User: Which surface of this phospholipid scramblase from Anura does my minibinder cover?

Target: MAGPPVIPPGLENLVQMDEIRIKQTRRSTFQSYCTYDLLAPNGALLYQAEERRECCGPRIDVSVQNPHGQHVLLLLLPSSYCSWETQLQVSSGSGTLLGFIDRSWSTMNFTILTPTGEKSLKVQGPGWGGGFMSDANFQVIMYNSQAALGLITRVWRGMKKEFMSPNDYYTVKFPRDLDVKVKALLVACTIYIDFLHYEERNRSS

Starting binder: QRFVVVADRENDRAELIRLTPDGWPKTVITFQDGRVTILPDDFDPGLSLDELQRQFDEQLRRQGLDDFRRRFNERFDQLRRQ

A model of the two together, with the target as the first chain:
Amino acid sequence: MAGPPVIPPGLENLVQMDEIRIKQTRRSTFQSYCTYDLLAPNGALLYQAEERRECCGPRIDVSVQNPHGQHVLLLLLPSSYCSWETQLQVSSGSGTLLGFIDRSWSTMNFTILTPTGEKSLKVQGPGWGGGFMSDANFQVIMYNSQAALGLITRVWRGMKKEFMSPNDYYTVKFPRDLDVKVKALLVACTIYIDFLHYEERNRSS
Amino acid sequence: QRFVVVADRENDRAELIRLTPDGWPKTVITFQDGRVTILPDDFDPGLSLDELQRQFDEQLRRQGLDDFRRRFNERFDQLRRQ
């Protein structure tokens, strides 16, 4: 690696952020199509994420775009021919691999991996029974120590907000000086958490 | 940027985190409840204790964490004399 880490194009607005809010917006048709707004704490729109769905396509295929339509992150979970495909690939808008998010089988626990597969962070979800009709907290923990450096929270917004569309939103908190690609991976992990949350609810219907 | 500090005043904890050349974080020092713990750094084992102290001091200064800075330096100096 020559020189200091570079900011992936289009992600410059994350440099000064220590908190991002992620709000699922409208589901568009009976094909279960999702979009997300990625917001600064003051409500300013930073990015939008859009699910791309095709028959026989990937299980997760999400593009994050700035307000000008430039792709800034690509999230891909390939369709599984076996039941163990749990590793979300996260790339910049130009296609440069930023890292992976590996889910522990059947849990809400994740490992953030470098592009070469080295373990960097853990994201640990709530224990047994957590998050039902209440906030759900996911601790962001350094892999080589046990101290938390950040927090992902699914904020429960009450029963009245559930009539027409998903209304949960997430906050993602991290140190301001954390590298932008790692902030982006935590945002991607949050979107992955939301996908799993909806898969669980849909299976029960 | 090569180092960053994370502080949690409620739990009296600060950590020195080294960014690898490509920006990935690794905790190298934890200071909590007046105790210093130095963690292994497999990616750069040649960093001296003096350099780690200087980096933690500088990062605490940059974030205005003067109480952590004073207490850390006092404790680290004690540990080096042992």

Advisor: It covers a largely hydrophobic patch that includes target M142, L149, L178, V182 and L185, bordered by loops carrying S145 and D177. Binder W24 lies between the target's T114–P115 loop and the helix bearing V182, while binder I17 and P25 meet target M142. All structures and binding changes here are computational predictions, not observations.

User: Is P25L+F43N a gain-of-affinity change?

Advisor: No, predicted affinity falls sharply. Binder P25 rests against target M142 and L178, while binder F43 has no lasting contact. The variant cannot be placed reliably. Losing the compact proline is a plausible cause, but this trial does not separate the mutations.

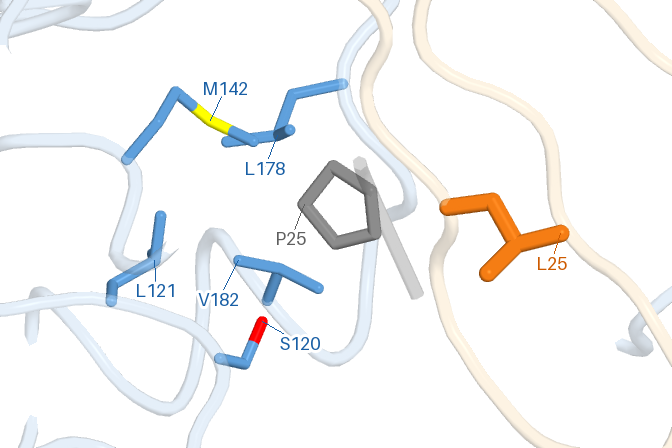
P25L overlaid on the earlier pose, with the old side chain gray, the new one orange and target residues, including M142 and L178, blue. Here and below, any dashes link polar atoms that lie close in one sampled model; a bond that most other predictions lack is treated as absent in the text.

User: Is I17K+L19R predicted to be the better binder?

Advisor: No, it is predicted far worse, with no dependable binding mode. Binder I17 covers target M142, and binder L19 grazes target D177. Both become long and positively charged, which probably suits the greasy surface around M142 poorly despite the acidic loop nearby.

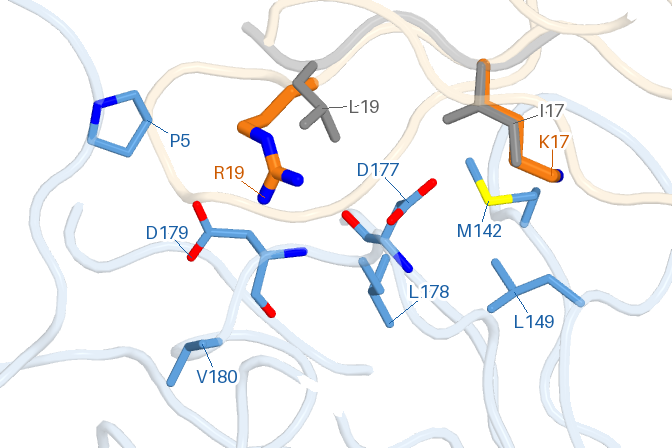
I17K+L19R overlaid on the earlier pose, near target M142, D177 and L178.

User: Verdict on Q1Y?

Advisor: Neutral, by prediction. Neither glutamine nor tyrosine at the binder's tip holds on to the target, so the start remains the best design so far.

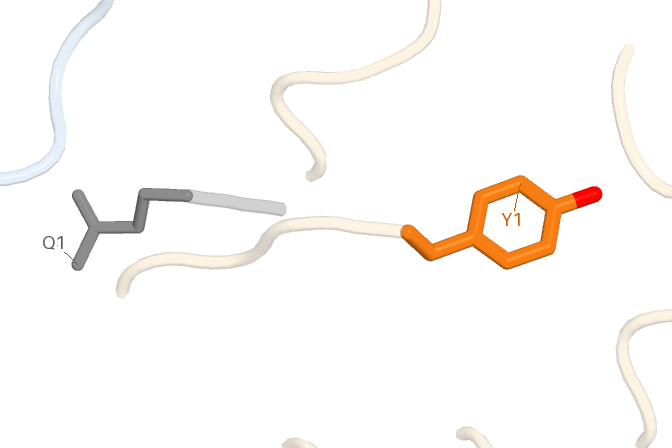
Q1Y, with the old binder overlaid on the new pose and no target residue nearby.

User: Does R13I+I17G lose affinity for the target?

Advisor: Yes, much of the predicted affinity is lost, and the placement becomes uncertain. Binder R13 only brushes target A147, whereas glycine at binder position 17 removes the side chain covering target M142 and may loosen the strand. Either mutation could contribute.

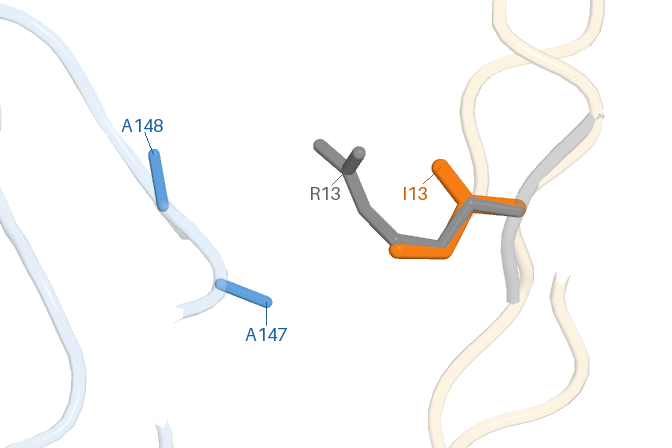
R13I overlaid on the earlier pose, beside target A147 and A148.

User: Does V4I+V6A bring a gain in affinity?

Advisor: Yes, predicted affinity improves, making this the best design so far. Binder V4 hardly reaches target D177, but the longer isoleucine sits against both P175 and D177. Alanine at binder position 6 gives up packing with target L149 and just skims A148. The gain plausibly comes from I4, though the mutations arrive together.

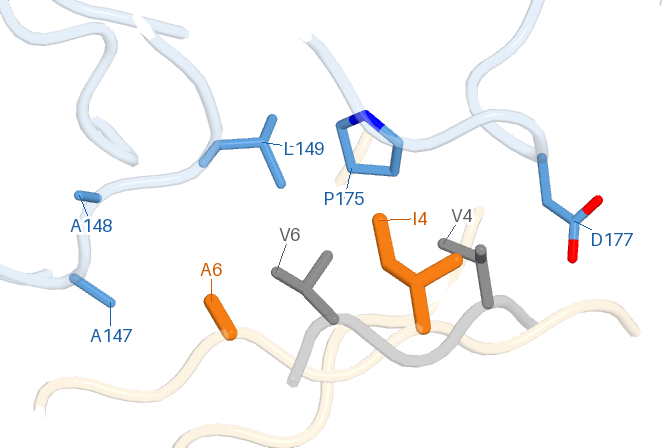
V4I+V6A beside target A148, L149, P175 and D177.

User: Is the R35Q variant predicted to bind better?

Advisor: No, it is predicted comparable and is not kept. Neither side chain on the binder's fourth strand engages the target consistently.

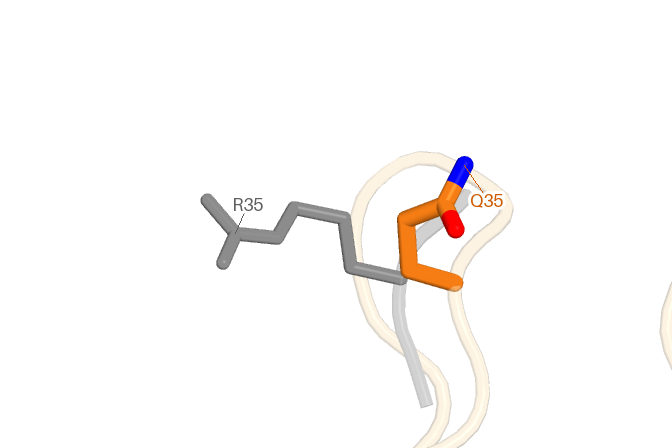
R35Q, with no target residue close enough to draw.

User: Verdict on R13H+P21F?

Advisor: Strongly detrimental in the prediction, which finds no trustworthy arrangement. Binder R13 lightly touches target S145 and A147, and binder P21 has no stable partner, so contacts do not explain so large a loss. The proline might shape the loop leading to binder W24.

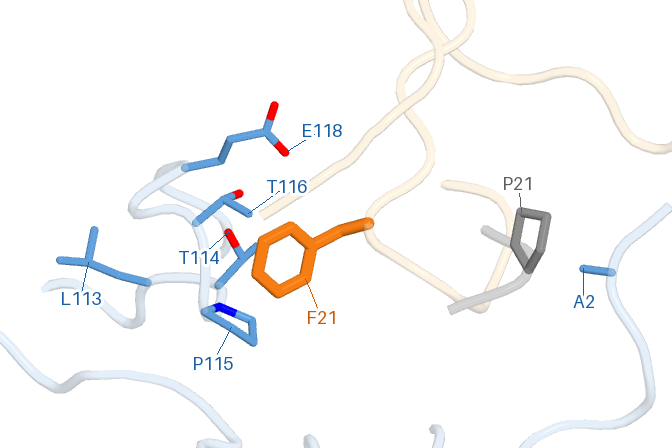
P21F overlaid on the earlier pose, near target T114, P115 and E118.

User: Does A6V+L19I lose affinity?

Advisor: No, it gains predicted affinity. Valine returns to binder position 6 and lightly touches target A147, A148 and L149, where alanine reaches only A148. Binder I19 grazes target D177 and L178 instead of D177 and D179. Slightly fuller hydrophobic coverage may explain the gain. The best design so far now carries V4I+L19I.

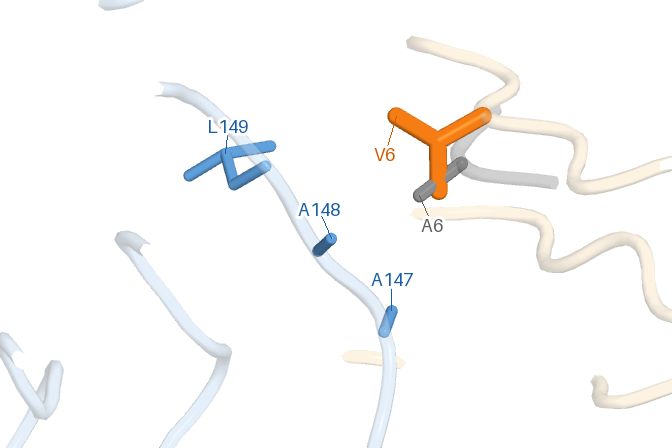
A6V beside target A147, A148 and L149.

User: Is K26W+T27N a gain-of-affinity change?

Advisor: No, it reduces predicted affinity and is dropped. Binder T27 hydrogen-bonds to target S145 and nestles against it, whereas asparagine merely skims M142, S145 and A147. Tryptophan at binder position 26 touches target M142 as faintly as lysine does. Binder P25 gains contact with target L149, apparently too little to offset the lost threonine interactions.

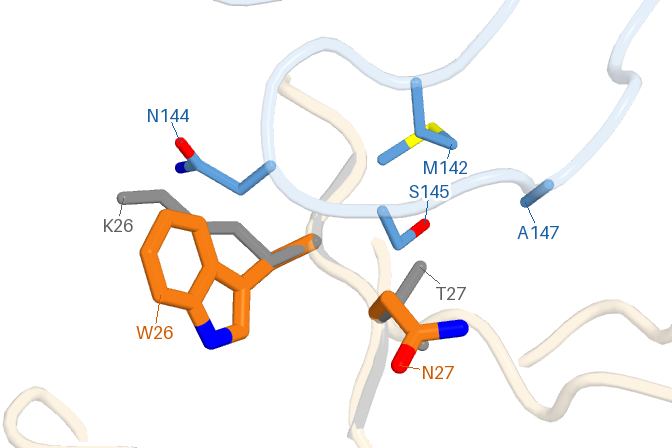
K26W+T27N near target M142, N144, S145 and A147.

User: Is E15D predicted to be the better binder here?

Advisor: Yes, it is predicted better and joins the best design so far. The shorter acid loses glutamate's hydrogen bond to target S145 but stays against A147. Meanwhile, binder R13 bonds to the backbone of target S145 and settles on A147, and binder T27 gains a backbone hydrogen bond to target N144. Shortening this side chain may let its neighbors fit more closely.

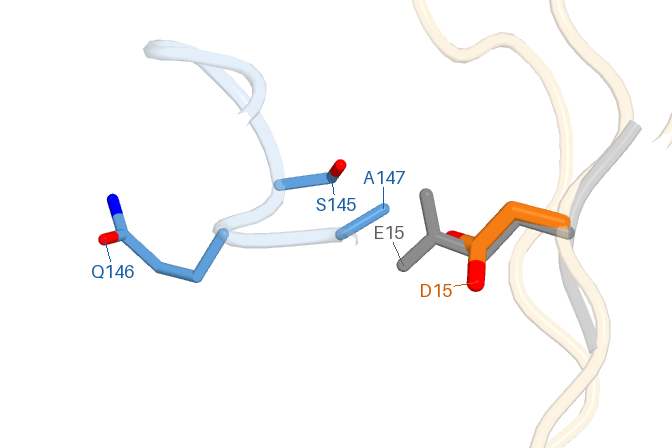
E15D beside target S145, Q146 and A147.

User: Verdict on I19L?

Advisor: Neutral in the prediction, so I19 stays. Both isomers graze target D177, leucine also brushes D179, and binder R2 gains contact with target P5. This tolerance suggests that A6V matters more in the A6V+L19I trial, although the background now includes D15.

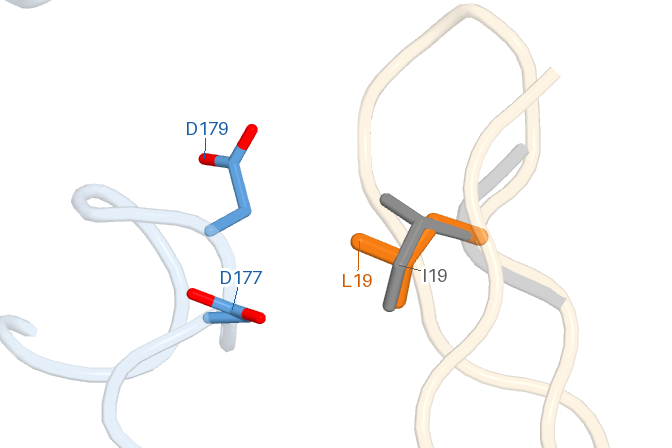
I19L beside target D177 and D179.

User: Does V6I+P25V lose affinity for the target?

Advisor: Yes, the predicted loss is large, with no reliable placement. Binder V6 lightly meets target A147, A148, L149 and P175, where isoleucine might crowd. Binder P25 again gives up the ring that fits against target M142 and L178. Both trials replacing that proline fare badly, but neither isolates it.

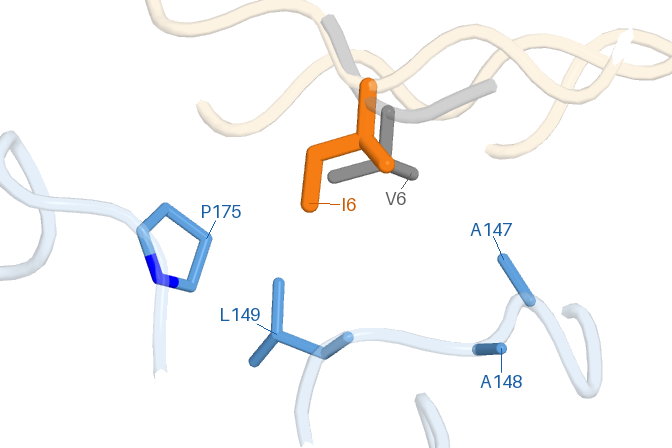
V6I overlaid on the earlier pose, near target A147, A148, L149 and P175.

User: Is R35Q a gain-of-affinity substitution in the present background?

Advisor: No, predicted affinity is essentially unchanged. Binder position 35 still makes no persistent contact with either side chain, and arginine stays.

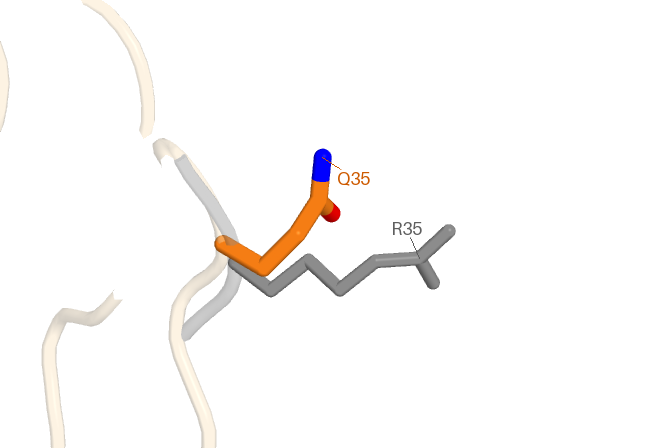
R35Q, with no target residue in the vicinity.

User: Is F43D predicted to be the better binder?

Advisor: No, it is predicted comparable and is not kept. Neither the ring nor the acid in this binder loop engages the target steadily. That points toward P25L as the likelier problem in P25L+F43N.

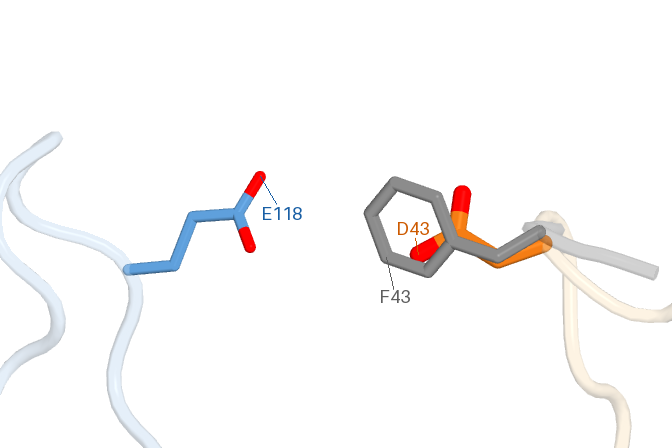
F43D shown with target E118.

User: Verdict on F43Y?

Advisor: Neutral, as modelled, so F43 stays. Tyrosine's hydroxyl adds a hydrogen bond to target E118 that phenylalanine cannot make. It may simply replace bonds to water, bringing little net benefit.

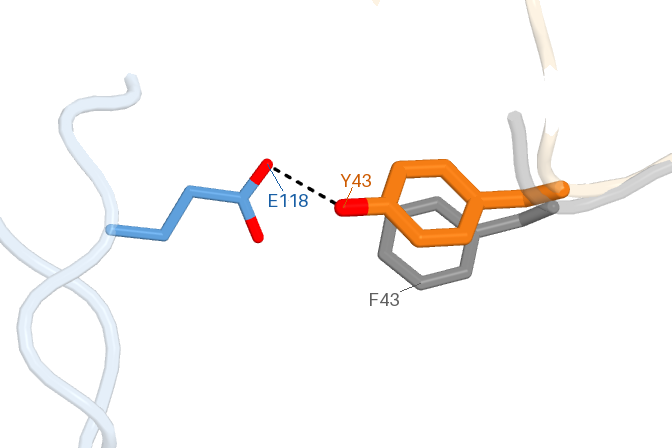
F43Y shown with target E118.

User: Does R2N lose affinity?

Advisor: No, predicted affinity is preserved, though the mutation is not carried forward. Binder R2 hydrogen-bonds to the backbone of target D177, while asparagine holds no regular contact. That bond therefore seems dispensable.

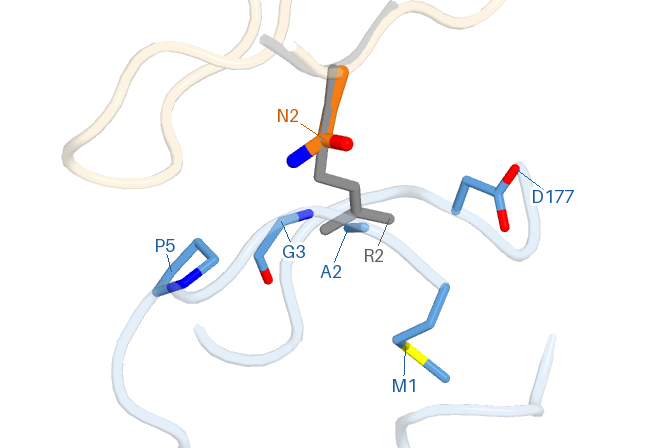
R2N near target P5 and D177.

User: Which design ranks highest overall, and what does this target want from a binder?

Advisor: The top design carries V4I+E15D+L19I and is predicted to bind far better than the start, with a confidently modelled interface.

Its sequence: QRFIVVADRENDRADLIRITPDGWPKTVITFQDGRVTILPDDFDPGLSLDELQRQFDEQLRRQGLDDFRRRFNERFDQLRRQ

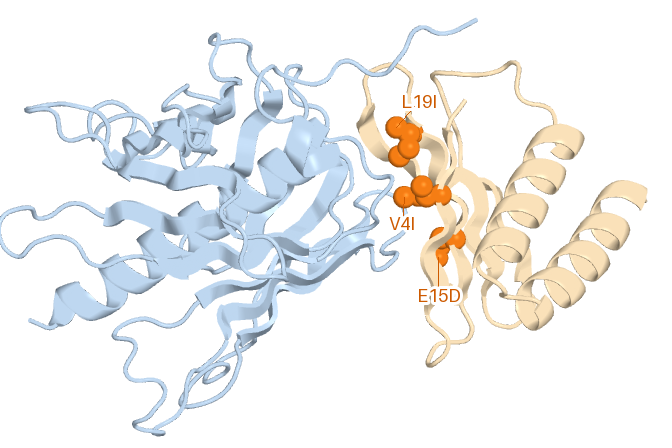
The whole final complex, with the target pale blue, the binder pale orange and side chains that differ from the start as orange spheres.

The predictions favor a hydrophobic center, with binder I17 on target M142 and binder P25 on target M142 and L178. The aromatic binder W24 spans target T114, P115, S120, K181, V182 and L185, beside a backbone hydrogen bond between binder D22 and target K181. Neither W24 nor D22 is varied, so their roles rest on contacts alone.

Around that center, they favor isoleucine at binder position 4 against target P175 and D177, probably valine at 6, and either isoleucine or leucine at 19. Along the target's N144–A147 loop, the preferred binder arrangement is a short acid at 15, with R13 and T27 supplying hydrogen bonds. Binder K26 adds a salt bridge to target E118.

The predictions disfavor variants that put lysine or glycine at binder position 17, replace P21, P25 or R13, or carry K26W+T27N, although all of these warnings come from paired mutations. The single mutations at binder positions 1, 2, 35 and 43 make little predicted difference, even when a hydrogen bond comes or goes.